# Varying a minibinder against a PqqD family protein

The target is a PqqD family protein, or one domain of it: MWEPNSAVLTTDLGDELVLMEPVRSVMFSLNETGRLLWNALPADETALGELLARTYDLAPADALRDVQSLMAALAERGLVQPS

The starting binder has 94 residues: SRAALRKLIREKYPDLAVGALKIGINAAIKLLEGEEKKLLKKLFKGKEMMPADEFRKWFAEQKAKYPELFEKVEKAAREIYADLVELLVDWALQ

A model of the two together, with the target as the first chain:
Amino acid sequence: MWEPNSAVLTTDLGDELVLMEPVRSVMFSLNETGRLLWNALPADETALGELLARTYDLAPADALRDVQSLMAALAERGLVQPS
Amino acid sequence: SRAALRKLIREKYPDLAVGALKIGINAAIKLLEGEEKKLLKKLFKGKEMMPADEFRKWFAEQKAKYPELFEKVEKAAREIYADLVELLVDWALQ
């Protein structure tokens, strides 16, 4: 189960969503796929994978891999945390 | 005042401008067509995670080689930077 770090600020620049954590000076931009997953948090990776696969008609294994990759990148930057 | 906070935020977050430039490159890629689009995509490939000091040097080199292309990037980045500064100002005023 993943949840957003409550200190993250967001701003929508159209096709991209910018995440900012101001205390650690972290910034990360999300494309439309990443925004979809971010807005579905809190969620576990299985639920996120099912959402992604359904939305973009992806093979379930590919969707899960993409979710895991994004959650790892966000977690490394302190933008999400296990819940 | 907001003006004083903008100044403090620009000083406290010196790498914010690098972030705005990276987003500005992506924005410019979406707006460009033809050979400029292909060139900018090629130049930026693999640079998204470049550390800020390294990125500044790379950006200066690209601007020297392709000044008209990178002026378009800088124009997009200035708007993005202003938006990011205002986001941090709003946060600081909470």
């Amino acid at each position: 189960m993943w949840e957003p770090n409550s200190a993250v600020l967001t701003t929508d620049l159209g096709d991209e969503l910018v995440l900012m954590e101001p205390v650690r000076s972290v910034m990360f931009s999300l494309n439309e796929t990443g925004r979809l997953l971010w807005n579905a948090l809190p969620a576990d990776e299985t639920a996120l994978g099912e959402l992604l696969a359904r939305t973009y008609d992806l093979a379930p294994a590919d969707a899960l891999r993409d979710v895991q990759s994004l959650m790892a990148a966000l977690a490394e930057r302190g933008l999400v945390q296990p819940s | 005042s907001r003006a004083a906070l903008r100044k403090l935020i620009r000083e406290k977050y010196p790498d914010l401008a690098v972030g705005a430039l990276k987003i500005g490159i992506n924005a410019a890629i979406k707006l460009l067509e033809g050979e400029e689009k292909k060139l900018l995509k090629k130049l930026f490939k693999g640079k998204e995670m470049m550390p800020a000091d390294e990125f500044r040097k790379w950006f200066a080199e690209q601007k020297a080689k392709y000044p008209e292309l990178f002026e378009k990037v800088e124009k997009a980045a200035r708007e993005i930077y202003a938006d990011l500064v205002e986001l941090l100002v709003d946060w600081a005023l909470q």

The site is a largely hydrophobic patch on the target's strands, including L9, T10, T11, V18, M20 and M27, bordered by loops carrying L13, P22 and the acidic D15 and E16. The starting binder covers it with I80, L84, L87, L88 and W91 from helix 5, while its K30 in helix 2 and its Y13 in a loop reach the edges.

All structures and outcomes here are computed predictions, untested by experiment. Each design is made from the best one so far, called the template, and compared with it.

## 1. Position 84

If L to Q at position 84 goes into the binder, is the complex more or less stable?

Less stable, by prediction. In helix 5, L84 rests against target V18, M20 and M27, and with glutamine the binder cannot be placed reliably. A polar amide probably suits that greasy patch poorly. The starting binder remains the template.

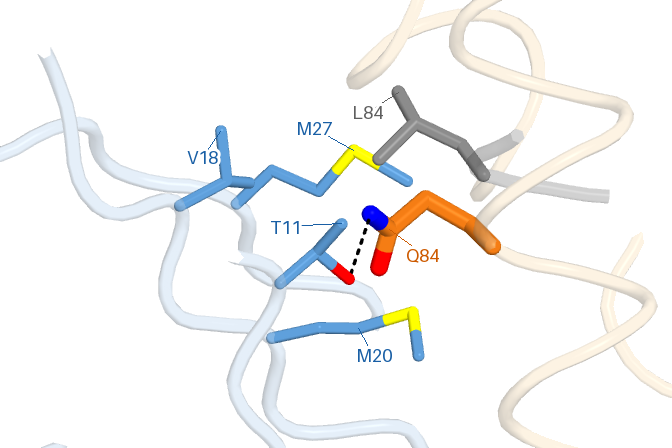
L to Q at position 84, with the old side chain in gray, the new one in orange, and target T11, V18, M20 and M27 in blue. These views use one predicted model apiece and draw its polar contacts as dashes; some don't hold up in repeat predictions, and the text doesn't count them.

## 2. Positions 19 and 87

How is binding affected by G to K at position 19 and L to Q at position 87?

Positively, in the prediction. In helix 2, G19 only grazes target M27, whereas lysine packs against it. In helix 5, L87 lies on target L9, T10, T11 and M20; glutamine keeps the L9 and M20 contacts and hydrogen bonds to the backbone of target T10. Binder L84 also trades target M27 for T11. Either substitution could account for the gain, and both enter the template.

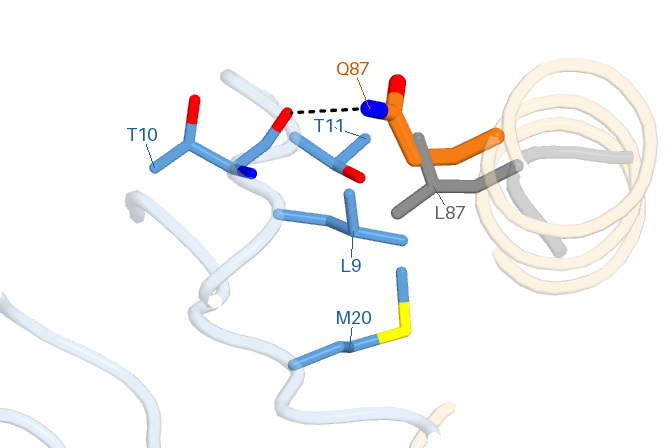
L to Q at position 87, beside target L9, T10, T11 and M20.

## 3. Positions 13 and 83

Is there any binding penalty from Y to F at position 13 and D to A at position 83?

Yes, a penalty is predicted. Phenylalanine keeps the loop against target P22 and S25 but, lacking tyrosine's hydroxyl, loses the hydrogen bond to the P22 backbone. In helix 5, D83 leans on target L13, which alanine hardly reaches. Binder I23 also leaves target L13, and binder K30 loses a salt bridge to target D15. The cost may be shared, and neither substitution is kept.

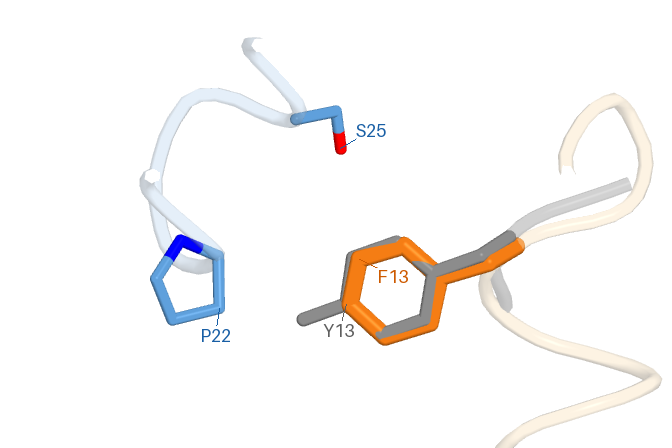
Y to F at position 13, beside target P22 and S25.

## 4. Positions 83 and 84

Would D to K at position 83 and L to Y at position 84 make binding worse or better?

Far worse, as modelled. The template's D83 touches target L13 and its L84 fits against target T11, V18 and M20, but this design has no dependable placement. Tyrosine may be too bulky for the leucine's spot, though it is not tested alone. The template stands.

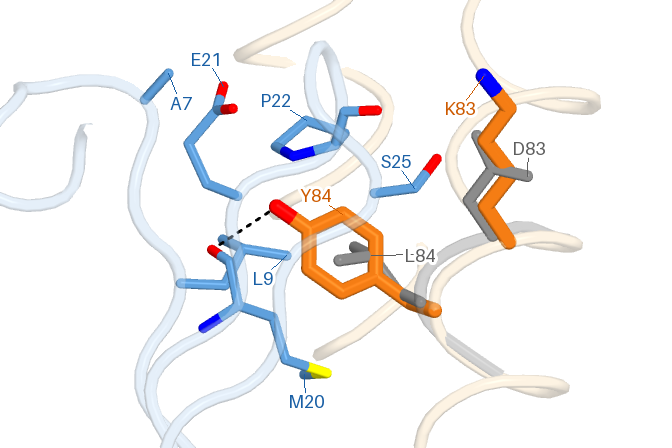
L to Y at position 84 and D to K at position 83, with the template overlaid on the new pose, near target L9, M20, P22 and S25.

## 5. Positions 19 and 91

With K to E at position 19 and W to Y at position 91, is the complex more or less stable?

Much less stable, by prediction, so both are dropped. K19 lies on target M27, and W91, near the end of helix 5, covers target L9 and P22. With one charge reversed and a smaller ring, no convincing complex forms, and the two effects cannot be separated.

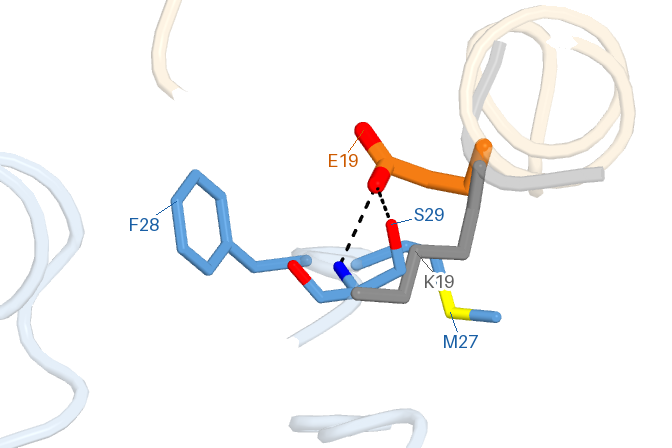
K to E at position 19, with the template overlaid on the new pose, near target M27, F28 and S29.

## 6. Position 30

How does K to H at position 30 affect binding?

Negatively, according to the prediction. K30 forms a salt bridge with target D15, while histidine makes no lasting contact, probably because it is shorter and mostly uncharged. Binder L84 regains target M27, but binder I23 loses target L13. Lysine stays.

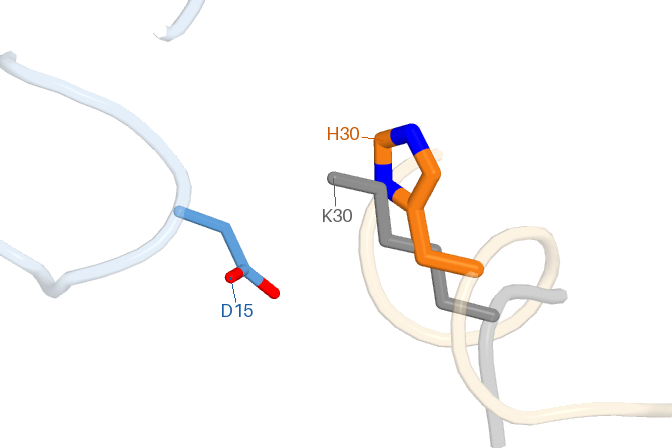
K to H at position 30, beside target D15.

## 7. Positions 84 and 91

Is there any binding penalty from L to K at position 84 and W to R at position 91?

Yes, a large predicted one. L84 covers target T11, V18 and M20, and W91 covers target L9 and P22. With both replaced, the binder's placement becomes uncertain, plausibly because charges are costly to bury on a nonpolar surface. The template is unchanged.

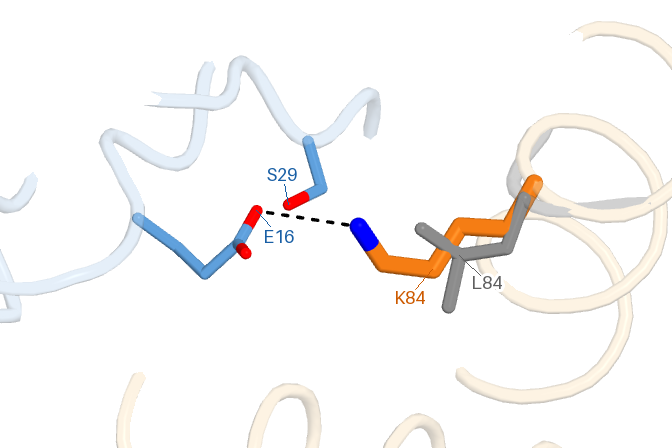
L to K at position 84, with the template overlaid on the new pose, near target E16 and S29.

## 8. Positions 83 and 87

Would D to K at position 83 and Q to H at position 87 make binding worse or better?

Neither, as modelled. Lysine touches target L13 as aspartate does. Histidine keeps the hydrogen bond to the backbone of target T10, packs against that residue and bonds to target T11, but gives up target L9 and M20. Binder L88 gains target P22 while binder I80 loses target L13. The exchanges seem to cancel, and the template stays.

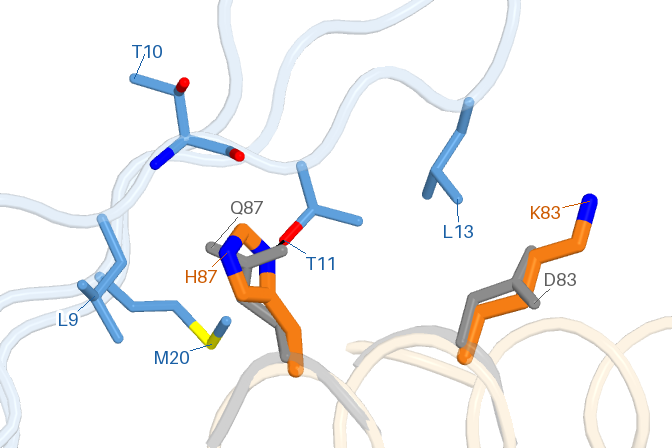
Q to H at position 87 and D to K at position 83, beside target L9, T10, T11, L13 and M20.

## 9. Position 73

If V to I at position 73 goes into the binder, is the complex more or less stable?

Far less stable, by prediction. V73 sits in helix 5 without any persistent target contact, yet isoleucine leaves the binder with no reliable placement. The contacts do not explain this. Valine stays.

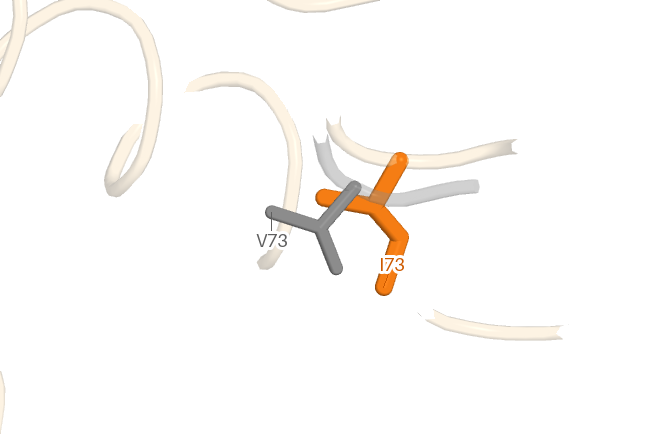
V to I at position 73, with no target residue near enough to draw.

## 10. Positions 88 and 91

How is binding affected by L to F at position 88 and W to R at position 91?

Very negatively, in the prediction. In helix 5, L88 meets target M20 and W91 meets target L9 and P22, but this design has no clear docking position. Crowding by phenylalanine or arginine's charge could be responsible. Neither is kept.

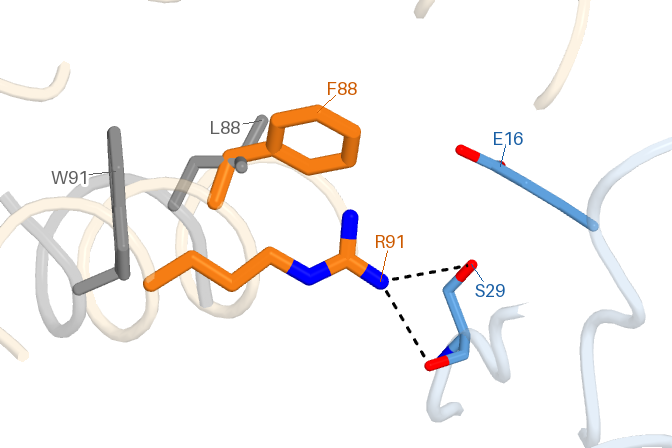
W to R at position 91 and L to F at position 88, with the template overlaid on the new pose, near target E16 and S29.

## 11. Positions 31 and 91

Is there any binding penalty from L to K at position 31 and W to I at position 91?

Yes, a heavy one is expected. L31, in helix 2, has no steady partner on the target, while W91 lies across target L9 and P22. The new complex is too uncertain to read. Lysine might disturb the binder's fold, or this pose might need the large ring. The template stands.

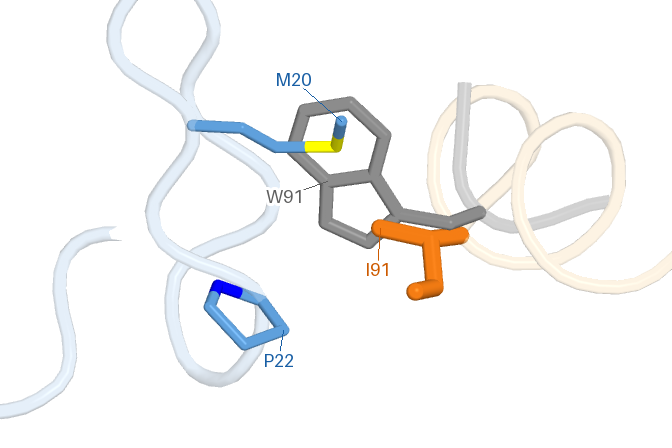
W to I at position 91, with the template overlaid on the new pose, near target M20 and P22.

## 12. Positions 19 and 91

Would K to A at position 19 and W to I at position 91 make binding worse or better?

Much worse, as computed. K19 on target M27 and W91 on target L9 and P22 both give way to smaller side chains, and no trustworthy pose emerges. Shrinking both may remove too much packing. Neither is carried forward.

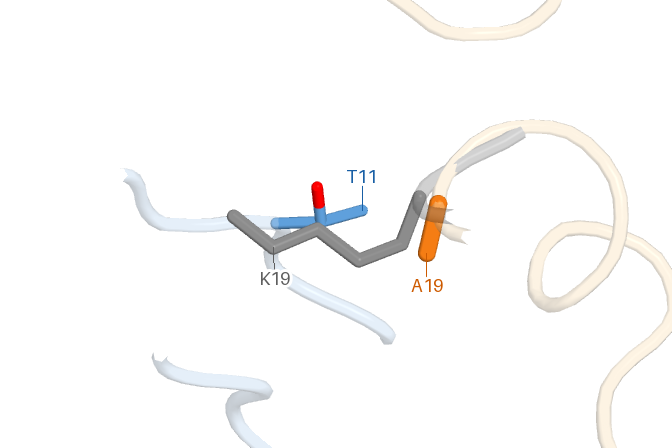
K to A at position 19, with the template overlaid on the new pose, near target T11.

## 13. Positions 15 and 91

With D to I at position 15 and W to L at position 91, is the complex more or less stable?

Far less stable, by prediction. The binder's D15, in helix 2, only brushes target M27, so removing W91 from target L9 and P22 is the more obvious suspect. With two substitutions and no dependable pose, that remains a guess. The template is unchanged.

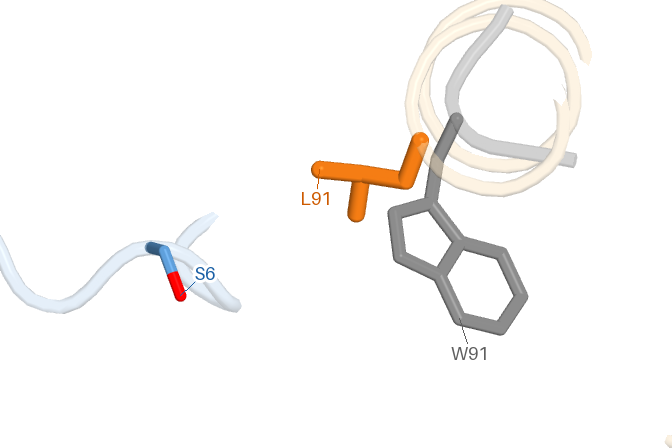
W to L at position 91, with the template overlaid on the new pose, near target S6.

## 14. Position 83

How does D to S at position 83 affect binding?

Hardly at all, in the prediction. Aspartate rests on target L13, while serine only skims target T11 and L13, which suggests that this contact contributes little. The template keeps D83.

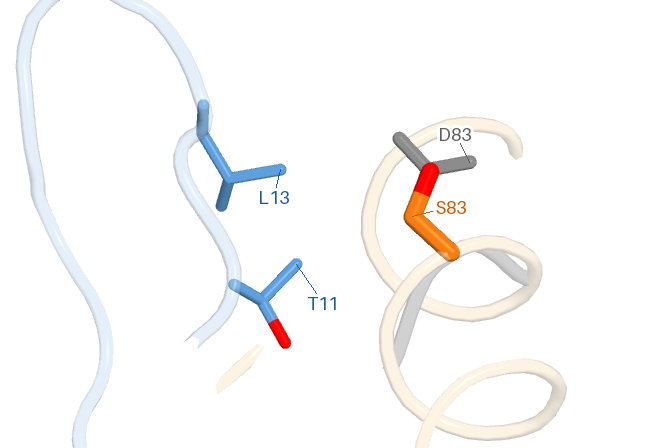
D to S at position 83, beside target T11 and L13.

## 15. Positions 83 and 87

Is there any binding penalty from D to Q at position 83 and Q to W at position 87?

Yes, a large one is predicted. D83 touches target L13, and Q87 fits against target L9 and M20 while bonding to the T10 backbone. The new design cannot be placed with confidence. Since position 83 tolerates serine, tryptophan's bulk at 87 is the likelier cause, though it is not isolated. Both are dropped.

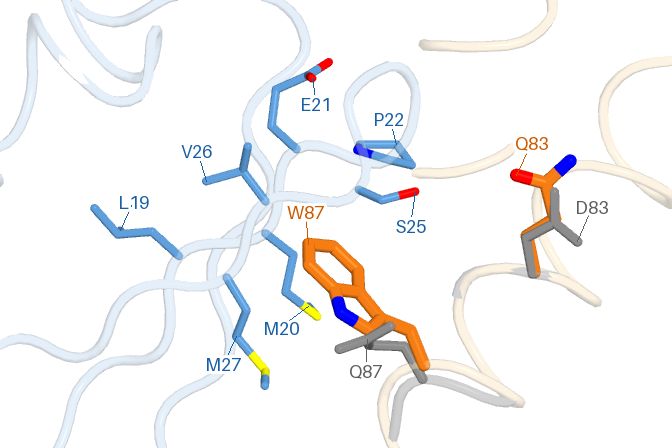
Q to W at position 87 and D to Q at position 83, with the template overlaid on the new pose, near target M20, P22, S25 and M27.

## 16. Positions 13 and 83

Would Y to M at position 13 and D to Y at position 83 make binding worse or better?

Far worse, as modelled, with no reliable pose. Methionine cannot reproduce Y13's hydrogen bond to the backbone of target P22, and a tyrosine at 83 may crowd target L13 where aspartate fits. Either could matter, and the template stays.

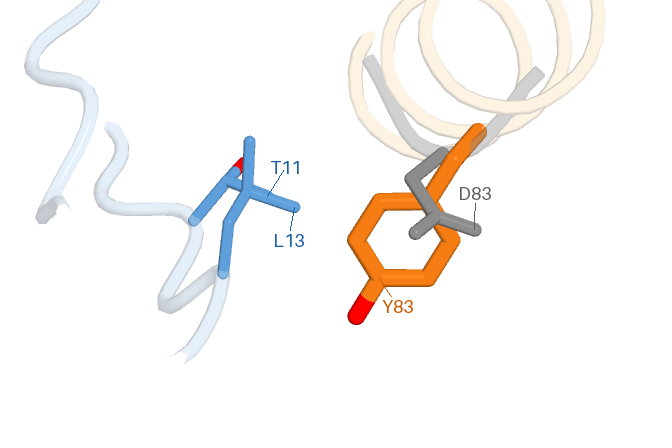
D to Y at position 83, beside target T11 and L13.

## 17. Positions 26 and 91

With N to K at position 26 and W to I at position 91, is the complex more or less stable?

Far more stable, by prediction, and this becomes the template. In helix 2, N26 scarcely reaches target E16, whereas lysine forms a salt bridge with it and lies against target L13. The pose shifts, and I91 meets target A7 in place of tryptophan's partners L9 and P22.

Binder K19, K22 and I23 gain target S25, M27 and T11, respectively. Binder L16 leaves target M27, binder I80 leaves target L13, and Y13 loses its hydrogen bond to target P22. Because I91 also appears in the poorly faring designs 11 and 12, the new salt bridge may be what supports this pose, but neither substitution is tested alone.

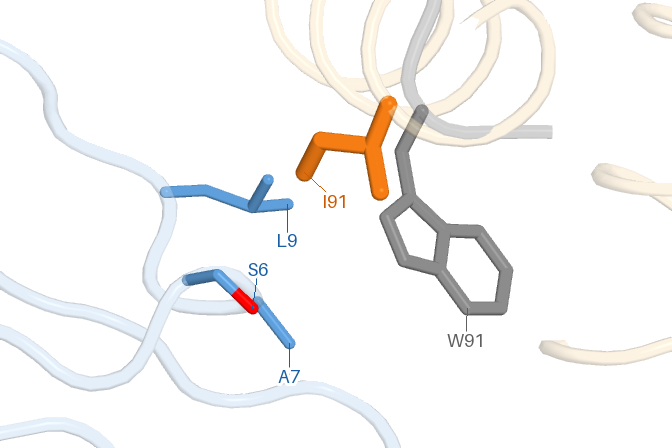
W to I at position 91, with the preceding template overlaid on the new pose, near target S6, A7 and L9.

## 18. Position 19

How is binding affected by K to G at position 19?

Positively, in the prediction. Lysine now presses on target M20 and S25, which glycine only grazes. Binder D15 gains a backbone hydrogen bond with target S25, and binder L16 settles on target P22. Lysine was part of the gain in design 2, but in the shifted pose its removal seems to let helix 2 sit closer. Glycine enters the template.

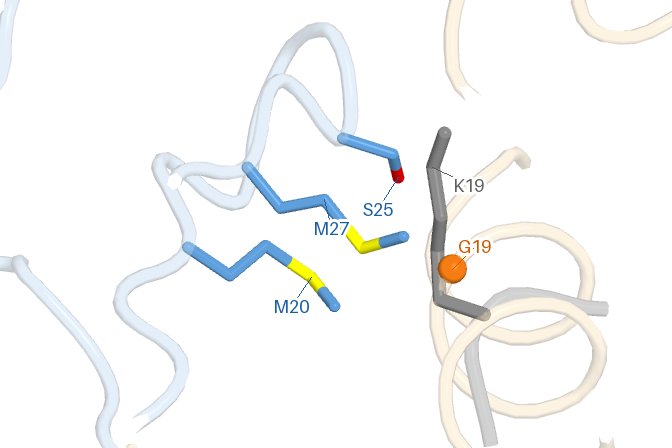
K to G at position 19, beside target M20, S25 and M27.

## 19. Positions 16 and 27

Is there any binding penalty from L to Y at position 16 and A to T at position 27?

Yes, a large predicted one. Both lie in helix 2. L16 touches target P22, while tyrosine spreads over target L9, M20, E21 and P22 and hydrogen bonds to the M20 and E21 backbones. Position 27 only brushes target L13 either way. Binder K26 gains packing on target L13, but Y13 loses target V23 and binder D15 loses its bond to target S25. Tyrosine may make its contacts at the expense of its neighbors' fit, though threonine cannot be cleared. Neither is kept.

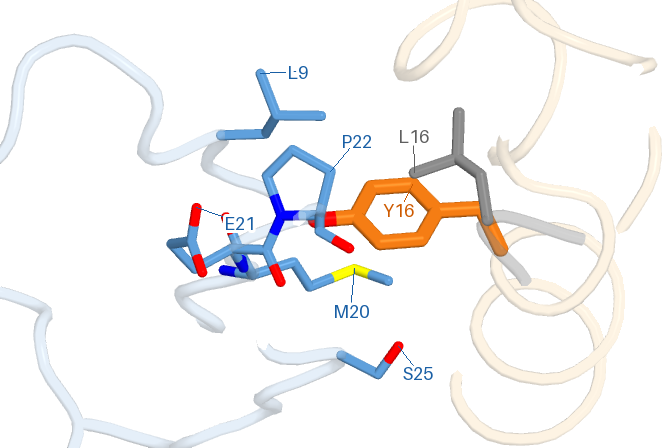
L to Y at position 16, beside target L9, M20, E21, P22 and S25.

## What does this target want from a binder?

The best overall is design 18, predicted to bind far better than the start. It carries N to K at position 26, L to Q at position 87 and W to I at position 91.

Its sequence is: SRAALRKLIREKYPDLAVGALKIGIKAAIKLLEGEEKKLLKKLFKGKEMMPADEFRKWFAEQKAKYPELFEKVEKAAREIYADLVEQLVDIALQ

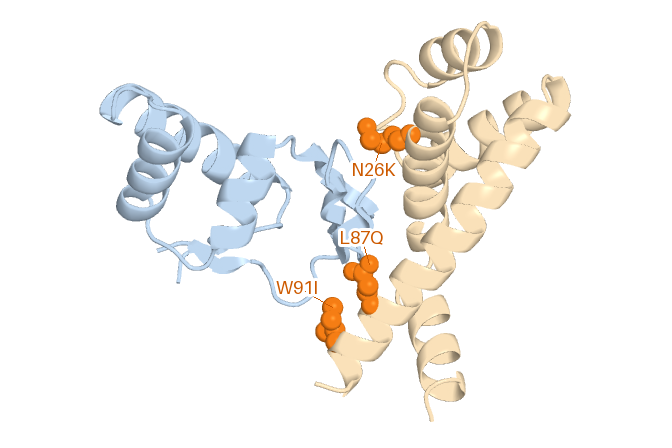
The final complex, with the target in pale blue, the binder in pale orange and the side chains that differ from the start as orange spheres.

The predictions favor a hydrophobic center built from two helices. Binder I23 covers target T11, L13, V18, M20 and M27, while binder L84, L88 and I91 together cover target A7, L9, M20 and P22. Binder Y13 and L16 also meet target P22, and binder K22 and E48 flank target M27. Position 87 appears to suit a medium-sized polar side chain that can hydrogen bond to the backbone of target T10. At the rim, the predictions favor lysines at 26 and 30, facing the target's acidic D15 and E16.

In the final pose they prefer glycine to lysine at 19, and in the earlier pose position 83 tolerates serine. They disfavor glutamine at 84, histidine at 30 and isoleucine at 73. Designs with new bulky aromatics at 16, 83, 84, 87 or 88 also fare poorly, though always alongside a second substitution, and replacing W91 is favored only in the design that pairs isoleucine there with lysine at 26.